Engineer: The starting design is an antibody Fv against acetolactate synthase from Oceanospirillales. How does it sit?

Target: MPQFNLHLVARNTPGCLERILNTSRVRGFEIMNFSAKLDRNERYYQIDLAVNSQRSQQSLIMQLAKQYDIRELTPVKMKRMIRSVAI

Starting design: VH: EVQLVESGGGLVQPGGSLRLSCAASGFSFSKADMNWVRQAPGKGLEWVGEITNKKKGGTTHYAESVKGRFTISRDDSKNSLYLQMNSLKTEDTAVYYCARDQIVVVDLRIIPGGFDPWGQGTTVTVSS VL: DIVMTQTPLSLSVTPGQPASISCKSSQSLLEKNGNTYLNWVLQKPGQSPQRLIYEVSYRSSGVPDRFSGSGSGTDFTLKISRVEAEDVGVYYCMQSLRDPTFGQGTKLEIK

Co-folded model of the target and the binder:
């Protein structure tokens, strides 16, 4: 099953994290990992989202683009994670 | 066609008030974050403030130069953005533009596209 | 506020020659994912501002490919490979990482 890794920037508004997760799940994307970190000025979340689906990555991106909270989304390759993630 | 048209500019004395309007068409106004930007005669561009869409709480944020004197509001049923300007000063003399804060989907990315479109502007002159 | 500094403030160019405008920000416009919140705006004589380039290097629809943007972090450049008469106007860089701020503008004129 294809896995897609996305980095998002979302405005810090009530329910923004829930909407991202709900949109993904309702549209047939299984959440494999989700982490969110509020940036220093507390206006934006930096979000890492990993999902599994037979649906296309483009379809998720187009659905997330309709969410008013989303400022930015970037696909991320299976990446050089900082080594401190493991052990 | 995506379009923004400002109105309500005019001549006003220092200490006076004026209300600007910005009529939007060709896009889903209720989902857009909107901005006001001004340009004093012969000068550069200065951001005035923003209002987020109502689902983000309709939150406003202002440049320090206008904070406490200007109020941004929106009426999504009329596709309209407003700028209420109070306690006007001669340094508020400018052309006032409304602009949409755009999100662009490109190359499998969602990225901030800056301000697009801009309106044609409305002139405010604060003079005795 | 993030201060945006443009150089030069005025530029007079013979038609067909290249032009280059520098924009420097007082702090990095780069976010963790590699995106950079730098835009270029053009204001032609007697007109309202119009978006020229967003996110450093993406051209707005209808902008000719003789316009290119580049740079990273705090240092950005707008280049016009061959200036044409229709390119006259004032060019502003703008950051949108925080409350938007603009450079002072660079006036481009034809010699």
């Amino acid at each position: 099953m294809p896995q897609f890794n996305l980095h998002l920037v979302a405005r810090n508004t009530p329910g923004c994290l829930e909407r991202i997760l709900n949109t993904s799940r309702v549209r047939g994307f299984e959440i494999m990992n989700f982490s969110a970190k509020l940036d220093r000025n507390e206006r934006y979340y930096q979000i890492d989202l990993a999902v599994n689906s037979q649906r296309s990555q483009q379809s998720l991106i187009m659905q997330l683009a309709k969410q008013y909270d989303i400022r930015e989304l970037t696909p991320v390759k299976m990446k050089r994670m900082i080594r401190s993630v493991a052990i | 066609e995506v379009q923004l048209v400002e109105s309500g500019g005019g001549l006003v004395q220092p200490g006076g008030s004026l209300r600007l309007s910005c009529a939007a068409s060709g896009f889903s106004f209720s989902k857009a974050d909107m901005n006001w930007v001004r340009q004093a005669p012969g000068k550069g561009l200065e951001w005035v403030g923003e209002i987020t869409n109502k689902k983000k709480g309709g939150t406003t944020h202002y440049a320090e130069s206008v904070k406490g004197r200007f109020t941004i509001s929106r009426d999504d049923s009329k596709n309209s953005l407003y700028l209420q300007m109070n306690s006007l000063k001669t340094e508020d003399t400018a052309v006032y533009y409304c602009a949409r804060d755009q999100i662009v989907v490109v190359d499998l990315r969602i990225i901030p596209g800056g301000f697009d479109p801009w309106g044609q502007g409305t002139t405010v002159t604060v003079s005795s | 506020d993030i201060v945006m500094t443009q150089t030069p403030l005025s530029l007079s160019v013979t038609p067909g020659q290249p032009a280059s405008i520098s924009c420097k920000s007082s702090q990095s416009l780069l976010e963790k994912n590699g995106n950079t919140y730098l835009n270029w705006v053009l204001q032609k004589p007697g007109q309202s501002p119009q978006r020229l380039i967003y996110e450093v290097s993406y051209r707005s629809s209808g902008v000719p490919d003789r316009f290119s943007g580049s740079g990273s972090g705090t240092d950005f450049t707008l280049k016009i490979s061959r200036v044409e008469a229709e390119d006259v106007g004032v060019y502003y860089c703008m950051q949108s990482l925080r409350d938007p701020t603009f450079g002072q503008g660079t006036k481009l004129e034809i010699k």

Analyst: Every structure and change in binding described here is predicted, not measured. Binder residues carry HC or LC for heavy or light chain, numbered sequentially along each; unprefixed residues are the target's.

CDR-H3 lies across a target helix and strand, with HC I110 nestled between them and hydrogen bonded, backbone to backbone, with L73. CDR-H2 covers R11 and Y68, while CDR-L1 hydrogen bonds to E72. Salt bridges join HC D33 to R11 and LC D99 to R43. This is our first template, meaning the best design so far.

Engineer: What happens with LC Y37->E? The tyrosine lies against E72 and hydrogen bonds to it.

Analyst: The variant comes out far behind in the prediction, with no reliable placement on the target. Glutamate probably puts a repelling charge where E72 had a hydrogen bond donor.

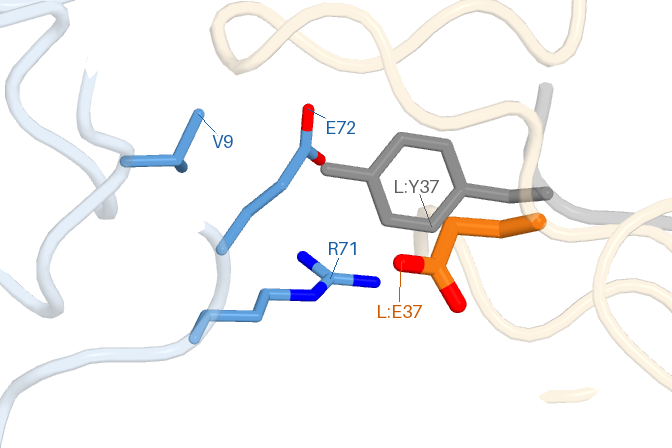
LC Y37->E overlaid on the template's pose, with the old side chain gray, the new one orange, and target V9, R71 and E72 blue. The close-ups each come from a single predicted structure, whose polar contacts are dashed; the description keeps to bonds found in a majority of the models.

Engineer: And LC L97->M, in CDR-L3, where leucine has no consistent target contact?

Analyst: It outperforms the template in silico and replaces it. Methionine makes no lasting contact either, and LC N35 stops packing against E72, so the contacts don't explain the gain.

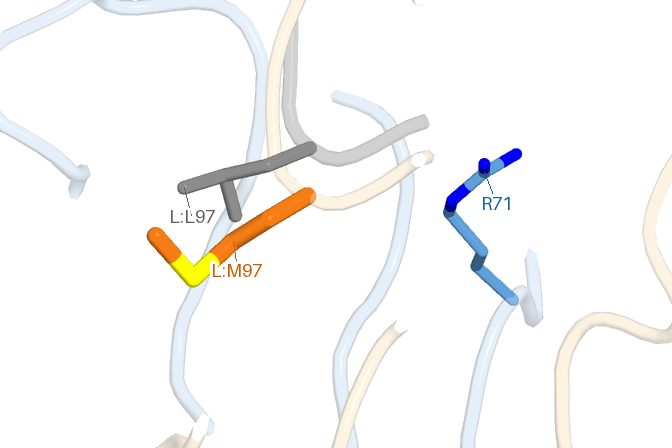
LC L97->M, with target R71.

Engineer: Next is HC E50->Y + HC I103->Y + LC N35->Y. The originals respectively form a salt bridge with R43, rest against R71 and hydrogen bond to E72.

Analyst: This underperforms badly in silico, and its binding position is uncertain. Three bulky rings may crowd the interface, but no single edit can be blamed.

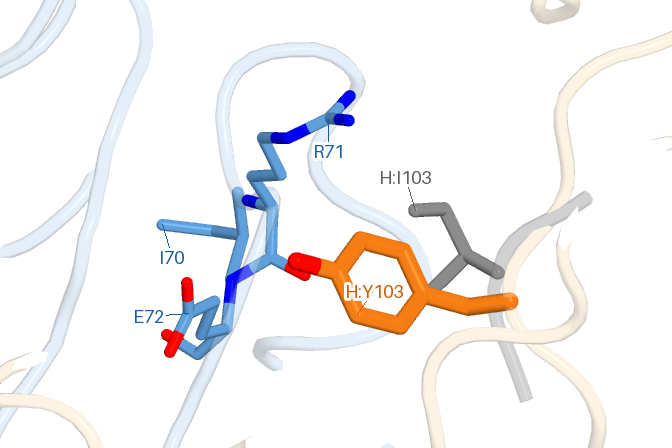
HC I103->Y overlaid on the template's pose, with target I70, R71 and E72.

Engineer: What about HC E50->T alone, changing that partner of R43?

Analyst: It comes out far behind in the prediction, without a dependable pose. Threonine cannot keep the salt bridge and, in this template, apparently offers nothing to compensate.

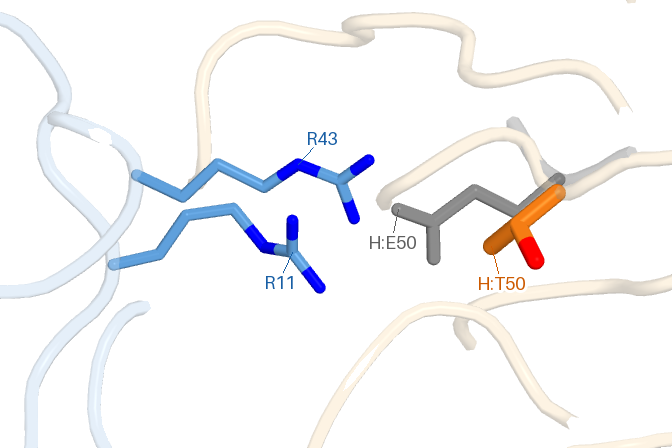
HC E50->T overlaid on the template's pose, with target R11 and R43.

Engineer: HC V105 sits against M62 on the helix. How does HC V105->L fare?

Analyst: It underperforms in silico. Leucine still meets M62, but HC L108 and HC I110 both lose I61. The longer side chain may nudge the loop off the helix.

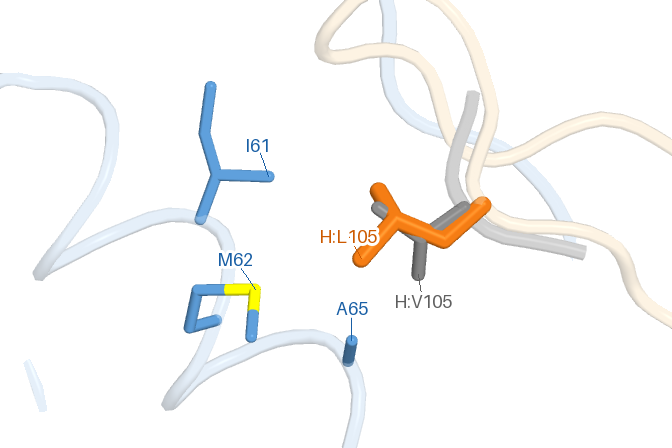
HC V105->L, with target I61, M62 and A65.

Engineer: Take HC S30->Y + HC E50->R + HC L108->I. The serine grazes Y68, the glutamate pairs with R43, and the leucine covers Q58 and I61.

Analyst: The prediction puts this far behind and settles on no clear pose. Arginine could repel R43, though the added ring or altered branching could also contribute.

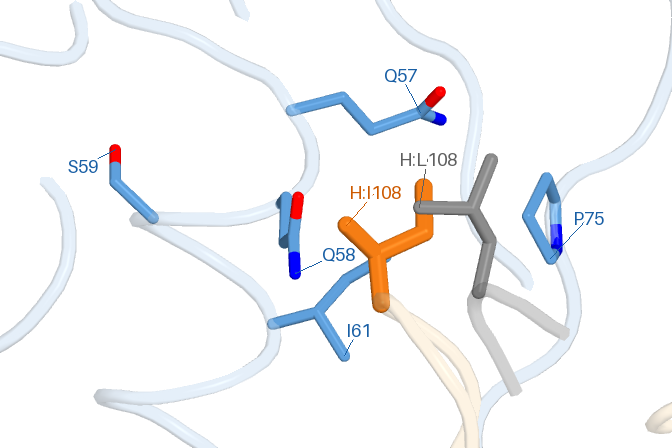
HC L108->I overlaid on the template's pose, with target Q57, Q58, I61 and P75.

Engineer: HC D101, in CDR-H3, forms a salt bridge with R71. What does HC D101->Y do?

Analyst: It underperforms heavily in silico and cannot be placed with confidence. A neutral ring is probably a poor substitute for the charge that complements R71.

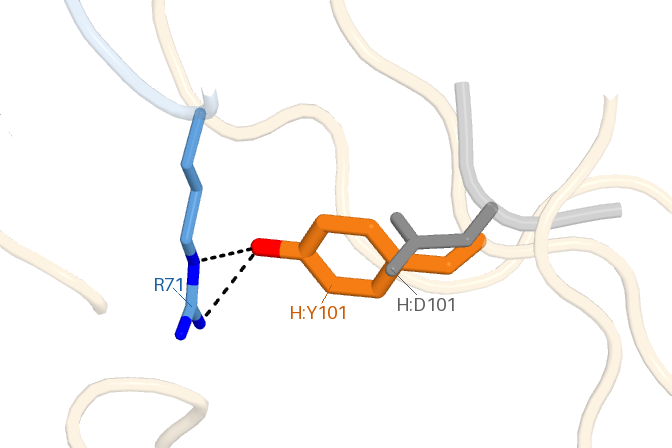
HC D101->Y, with target R71.

Engineer: And HC K56->T? This CDR-H2 lysine contacts R11, T13, Y68 and D69, and hydrogen bonds to the Y68 backbone.

Analyst: The variant comes out ahead in the prediction and becomes the template, retaining LC M97. Threonine gives up that hydrogen bond but touches the same residues. Removing a positive charge from beside R11 likely more than repays the loss.

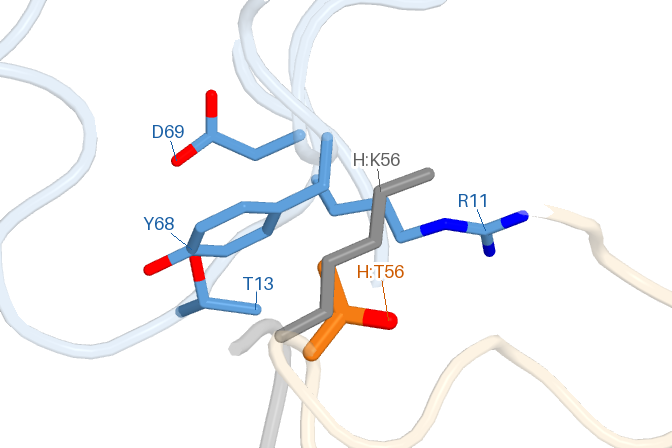
HC K56->T, with target R11, T13, Y68 and D69.

Engineer: Consider HC E50->S + HC D101->Y + HC I110->V. The glutamate now only brushes R43, the aspartate pairs with R71, and the isoleucine contacts I61, A65, E72 and L73.

Analyst: In silico, it underperforms by a wide margin. Serine has no stable contact, and tyrosine leans on R71 without a salt bridge. Valine holds the strand, backbone bond included, but loses I61 and A65; HC L108 also loses I61. Lost charge pairing and poorer helix coverage may both matter.

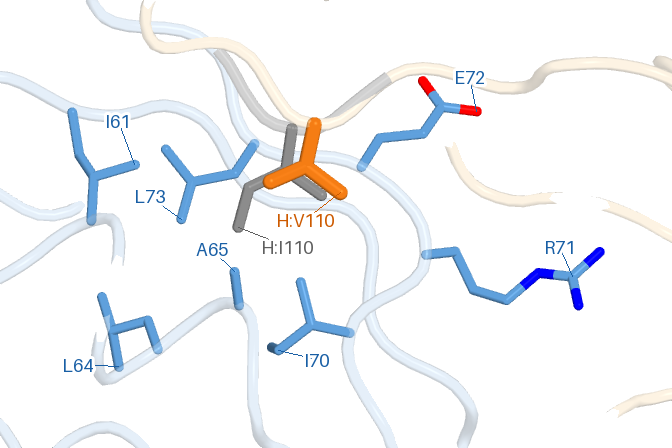
HC I110->V, with target I61, A65, E72 and L73.

Engineer: What of HC K31->Y + HC T56->M + HC R109->Y? The lysine skims K66, the threonine sits among R11, T13, Y68 and D69, and the arginine lightly touches L73, T74 and P75.

Analyst: That set lands far behind in the prediction, with no trustworthy pose. Methionine might be awkward in threonine's space, but its effect cannot be separated from the tyrosines'.

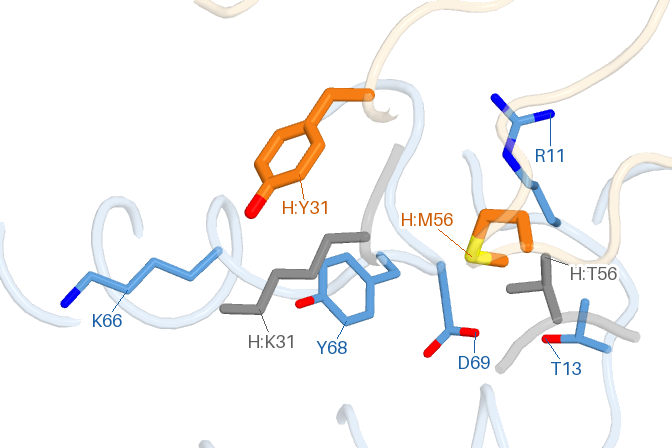
HC T56->M + HC K31->Y, with target R11, T13, K66, Y68 and D69.

Engineer: HC P112 rests against E72. How about HC P112->L?

Analyst: It strongly underperforms in silico, leaving the binding position unresolved. Proline restricts the backbone, so it may hold CDR-H3 in a shape that leucine does not support.

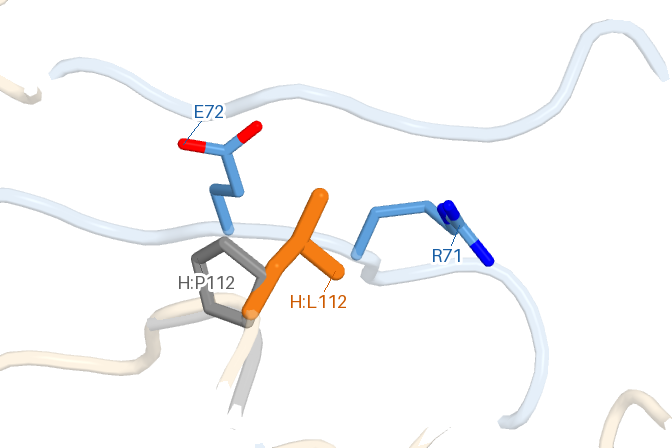
HC P112->L, with target R71 and E72.

Engineer: Then HC K55->L + HC R109->G + LC N35->K. The lysine lies on Y68, the arginine grazes the strand, and the asparagine hydrogen bonds to E72 and T74.

Analyst: This comes out far behind in the prediction. Leucine keeps Y68, glycine brushes I61 and L73, and the new lysine touches T74 without either hydrogen bond. HC L108 gains P75, but HC I110 loses I61 and LC R98 approaches the like-charged R40. The missing bonds and a looser CDR-H3 are plausible causes.

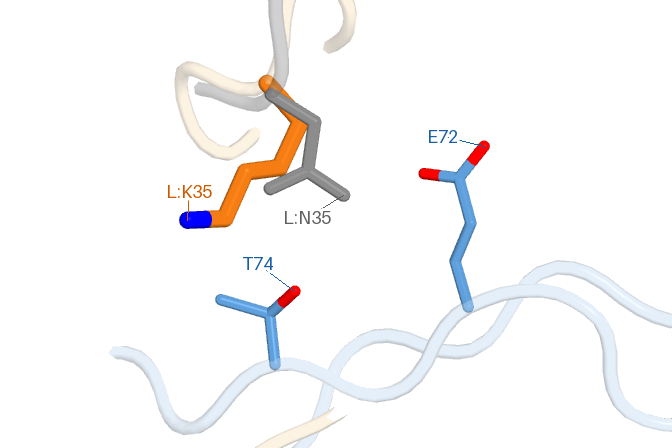
LC N35->K, with target E72 and T74.

Engineer: What does HC I103->Q do, where isoleucine packs against R71?

Analyst: It underperforms the template in silico. Glutamine trades that packing for a hydrogen bond to the I70 backbone, and LC N33 stops packing against H7. The polar bond seems not to repay the lost nonpolar contact.

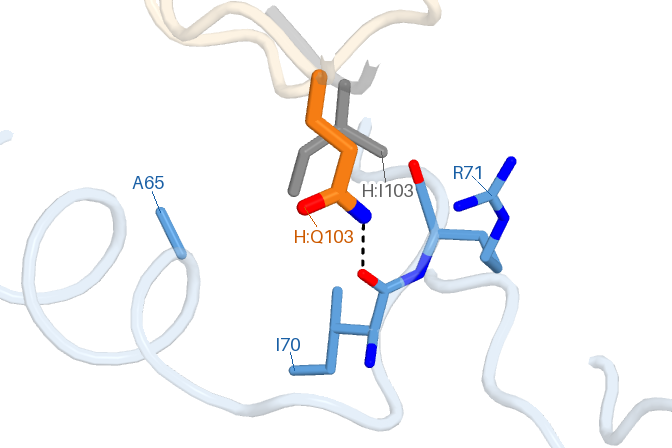
HC I103->Q, with target A65, I70 and R71.

Engineer: And HC K55->Y, at the lysine lying against Y68?

Analyst: The prediction places it far behind. Tyrosine still lies against Y68, so the contacts offer no clear explanation.

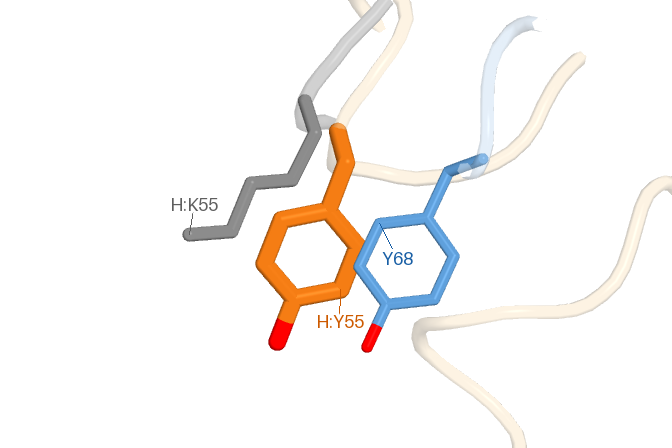
HC K55->Y, with target Y68.

Engineer: HC I110 spans helix and strand and bonds to the L73 backbone. What follows from HC I110->P?

Analyst: The variant underperforms severely in silico, and no convincing pose emerges. Proline lacks a backbone amide hydrogen and constrains the chain, which probably disrupts pairing with L73.

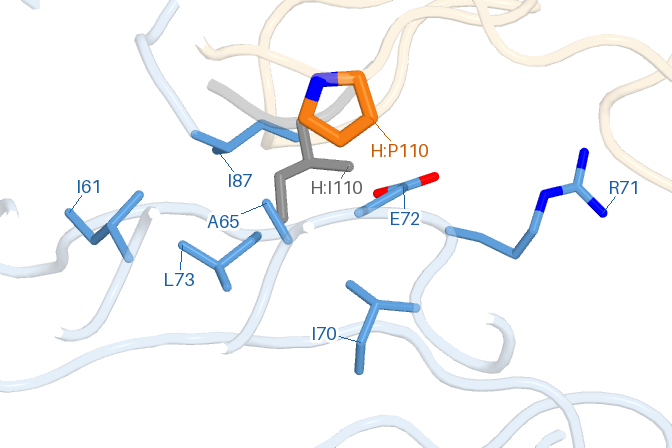
HC I110->P, with target I61, A65, E72 and L73.

Engineer: How does HC I103->A compare, again replacing the isoleucine against R71?

Analyst: It falls far behind the template in the prediction. Alanine hardly reaches R71, suggesting that this position needs enough side chain to lie along the arginine.

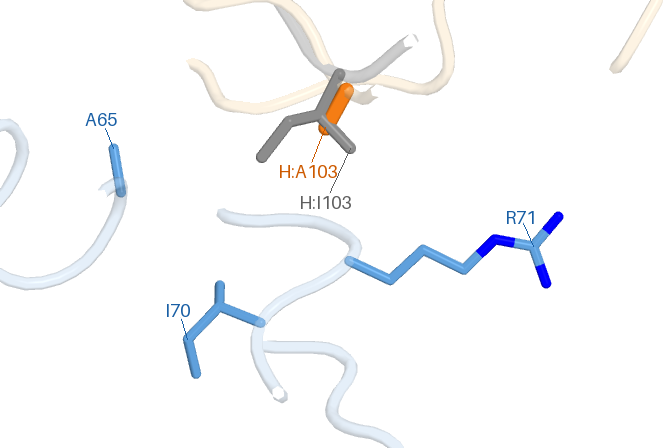
HC I103->A, with target A65, I70 and R71.

Engineer: What about HC E50->L + LC E31->S + LC M97->L? The HC glutamate brushes R43, and neither LC residue has a consistent contact.

Analyst: Together they outperform the template in silico and are carried forward. Neither leucine contacts the target steadily, and serine just reaches E72. LC N33 gains V9, while HC T52 loses R11. Removing a negative charge near E72 may help, as might leucine packing within the antibody, but no edit is isolated.

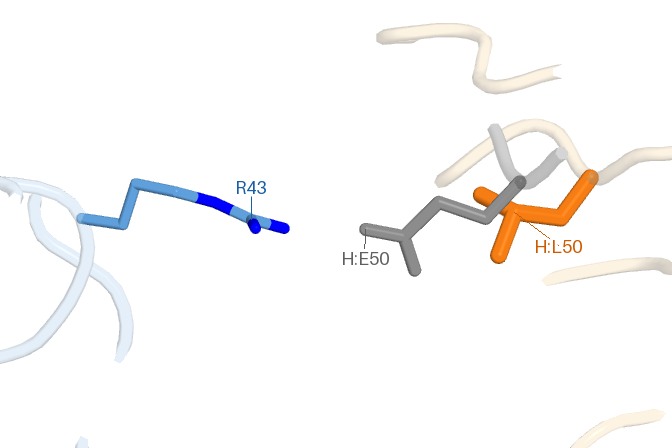
HC E50->L, with target R43.

Engineer: And HC I110->L + LC K32->V + LC Y37->G? The isoleucine contacts I61, A65, E72 and L73, the lysine forms a salt bridge with D39, and the tyrosine hydrogen bonds to E72.

Analyst: The combination comes out far behind in the prediction. Leucine keeps the backbone bond but loses I61, valine only skims H7 and Q46, and glycine has no stable contact. Packing grows at R11, D69 and E72 but is lost at M62 and V9. Losing the polar links and some helix coverage probably outweighs those gains.

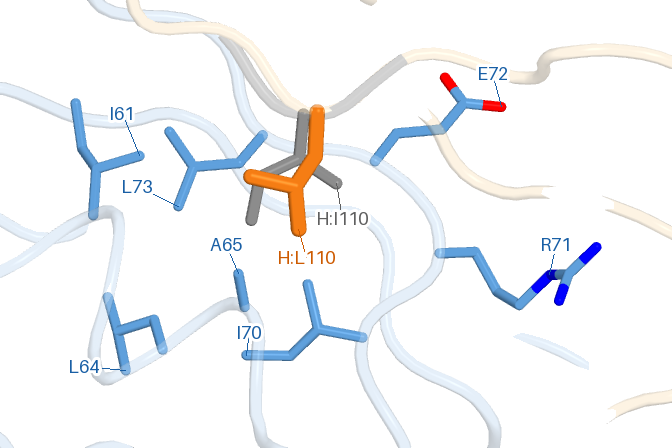
HC I110->L, with target I61, A65, E72 and L73.

Engineer: Which design is best overall?

Analyst: The one carrying HC E50->L + HC K56->T + LC E31->S, with LC L97 restored. It comes out far ahead of the start in the prediction. Its interface is confidently modelled and includes a hydrogen bond from HC T56 to R11.

Final design: VH: EVQLVESGGGLVQPGGSLRLSCAASGFSFSKADMNWVRQAPGKGLEWVGLITNKKTGGTTHYAESVKGRFTISRDDSKNSLYLQMNSLKTEDTAVYYCARDQIVVVDLRIIPGGFDPWGQGTTVTVSS VL: DIVMTQTPLSLSVTPGQPASISCKSSQSLLSKNGNTYLNWVLQKPGQSPQRLIYEVSYRSSGVPDRFSGSGSGTDFTLKISRVEAEDVGVYYCMQSLRDPTFGQGTKLEIK

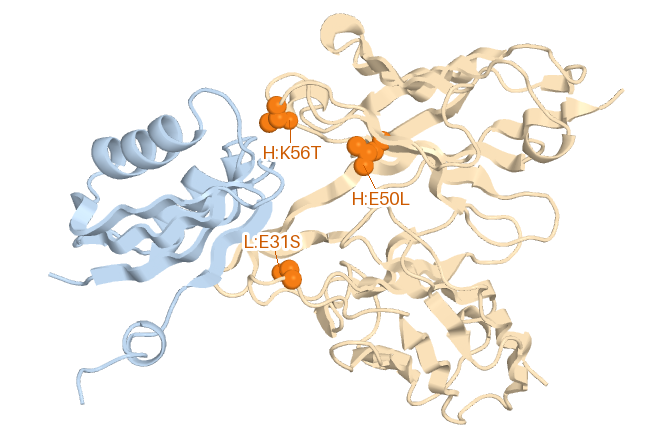
The whole final complex, with the target pale blue, the binder pale orange and side chains that differ from the start as orange spheres.

Engineer: So what does this target want from a binder?

Analyst: The predictions favor a closely fitted, nonpolar CDR-H3: HC V105 on M62, HC L108 on Q58 and I61, HC I103 along R71, and HC I110 bridging helix and strand while pairing with the L73 backbone. HC P112 probably maintains that shape.

Around this core they favor complementary charges, with HC D33 at R11, HC D101 at R71 and LC K32 at D39. E72 suits neutral hydrogen bond donors, LC N35 and LC Y37. Beside R11, the small, uncharged HC T56 is preferred to lysine, while Y68 favors HC K55 over tyrosine.

They argue against placing like charges near R11 or E72, shrinking HC I103 or making it polar, enlarging HC V105, and putting proline where the backbone pairs with the target's strand.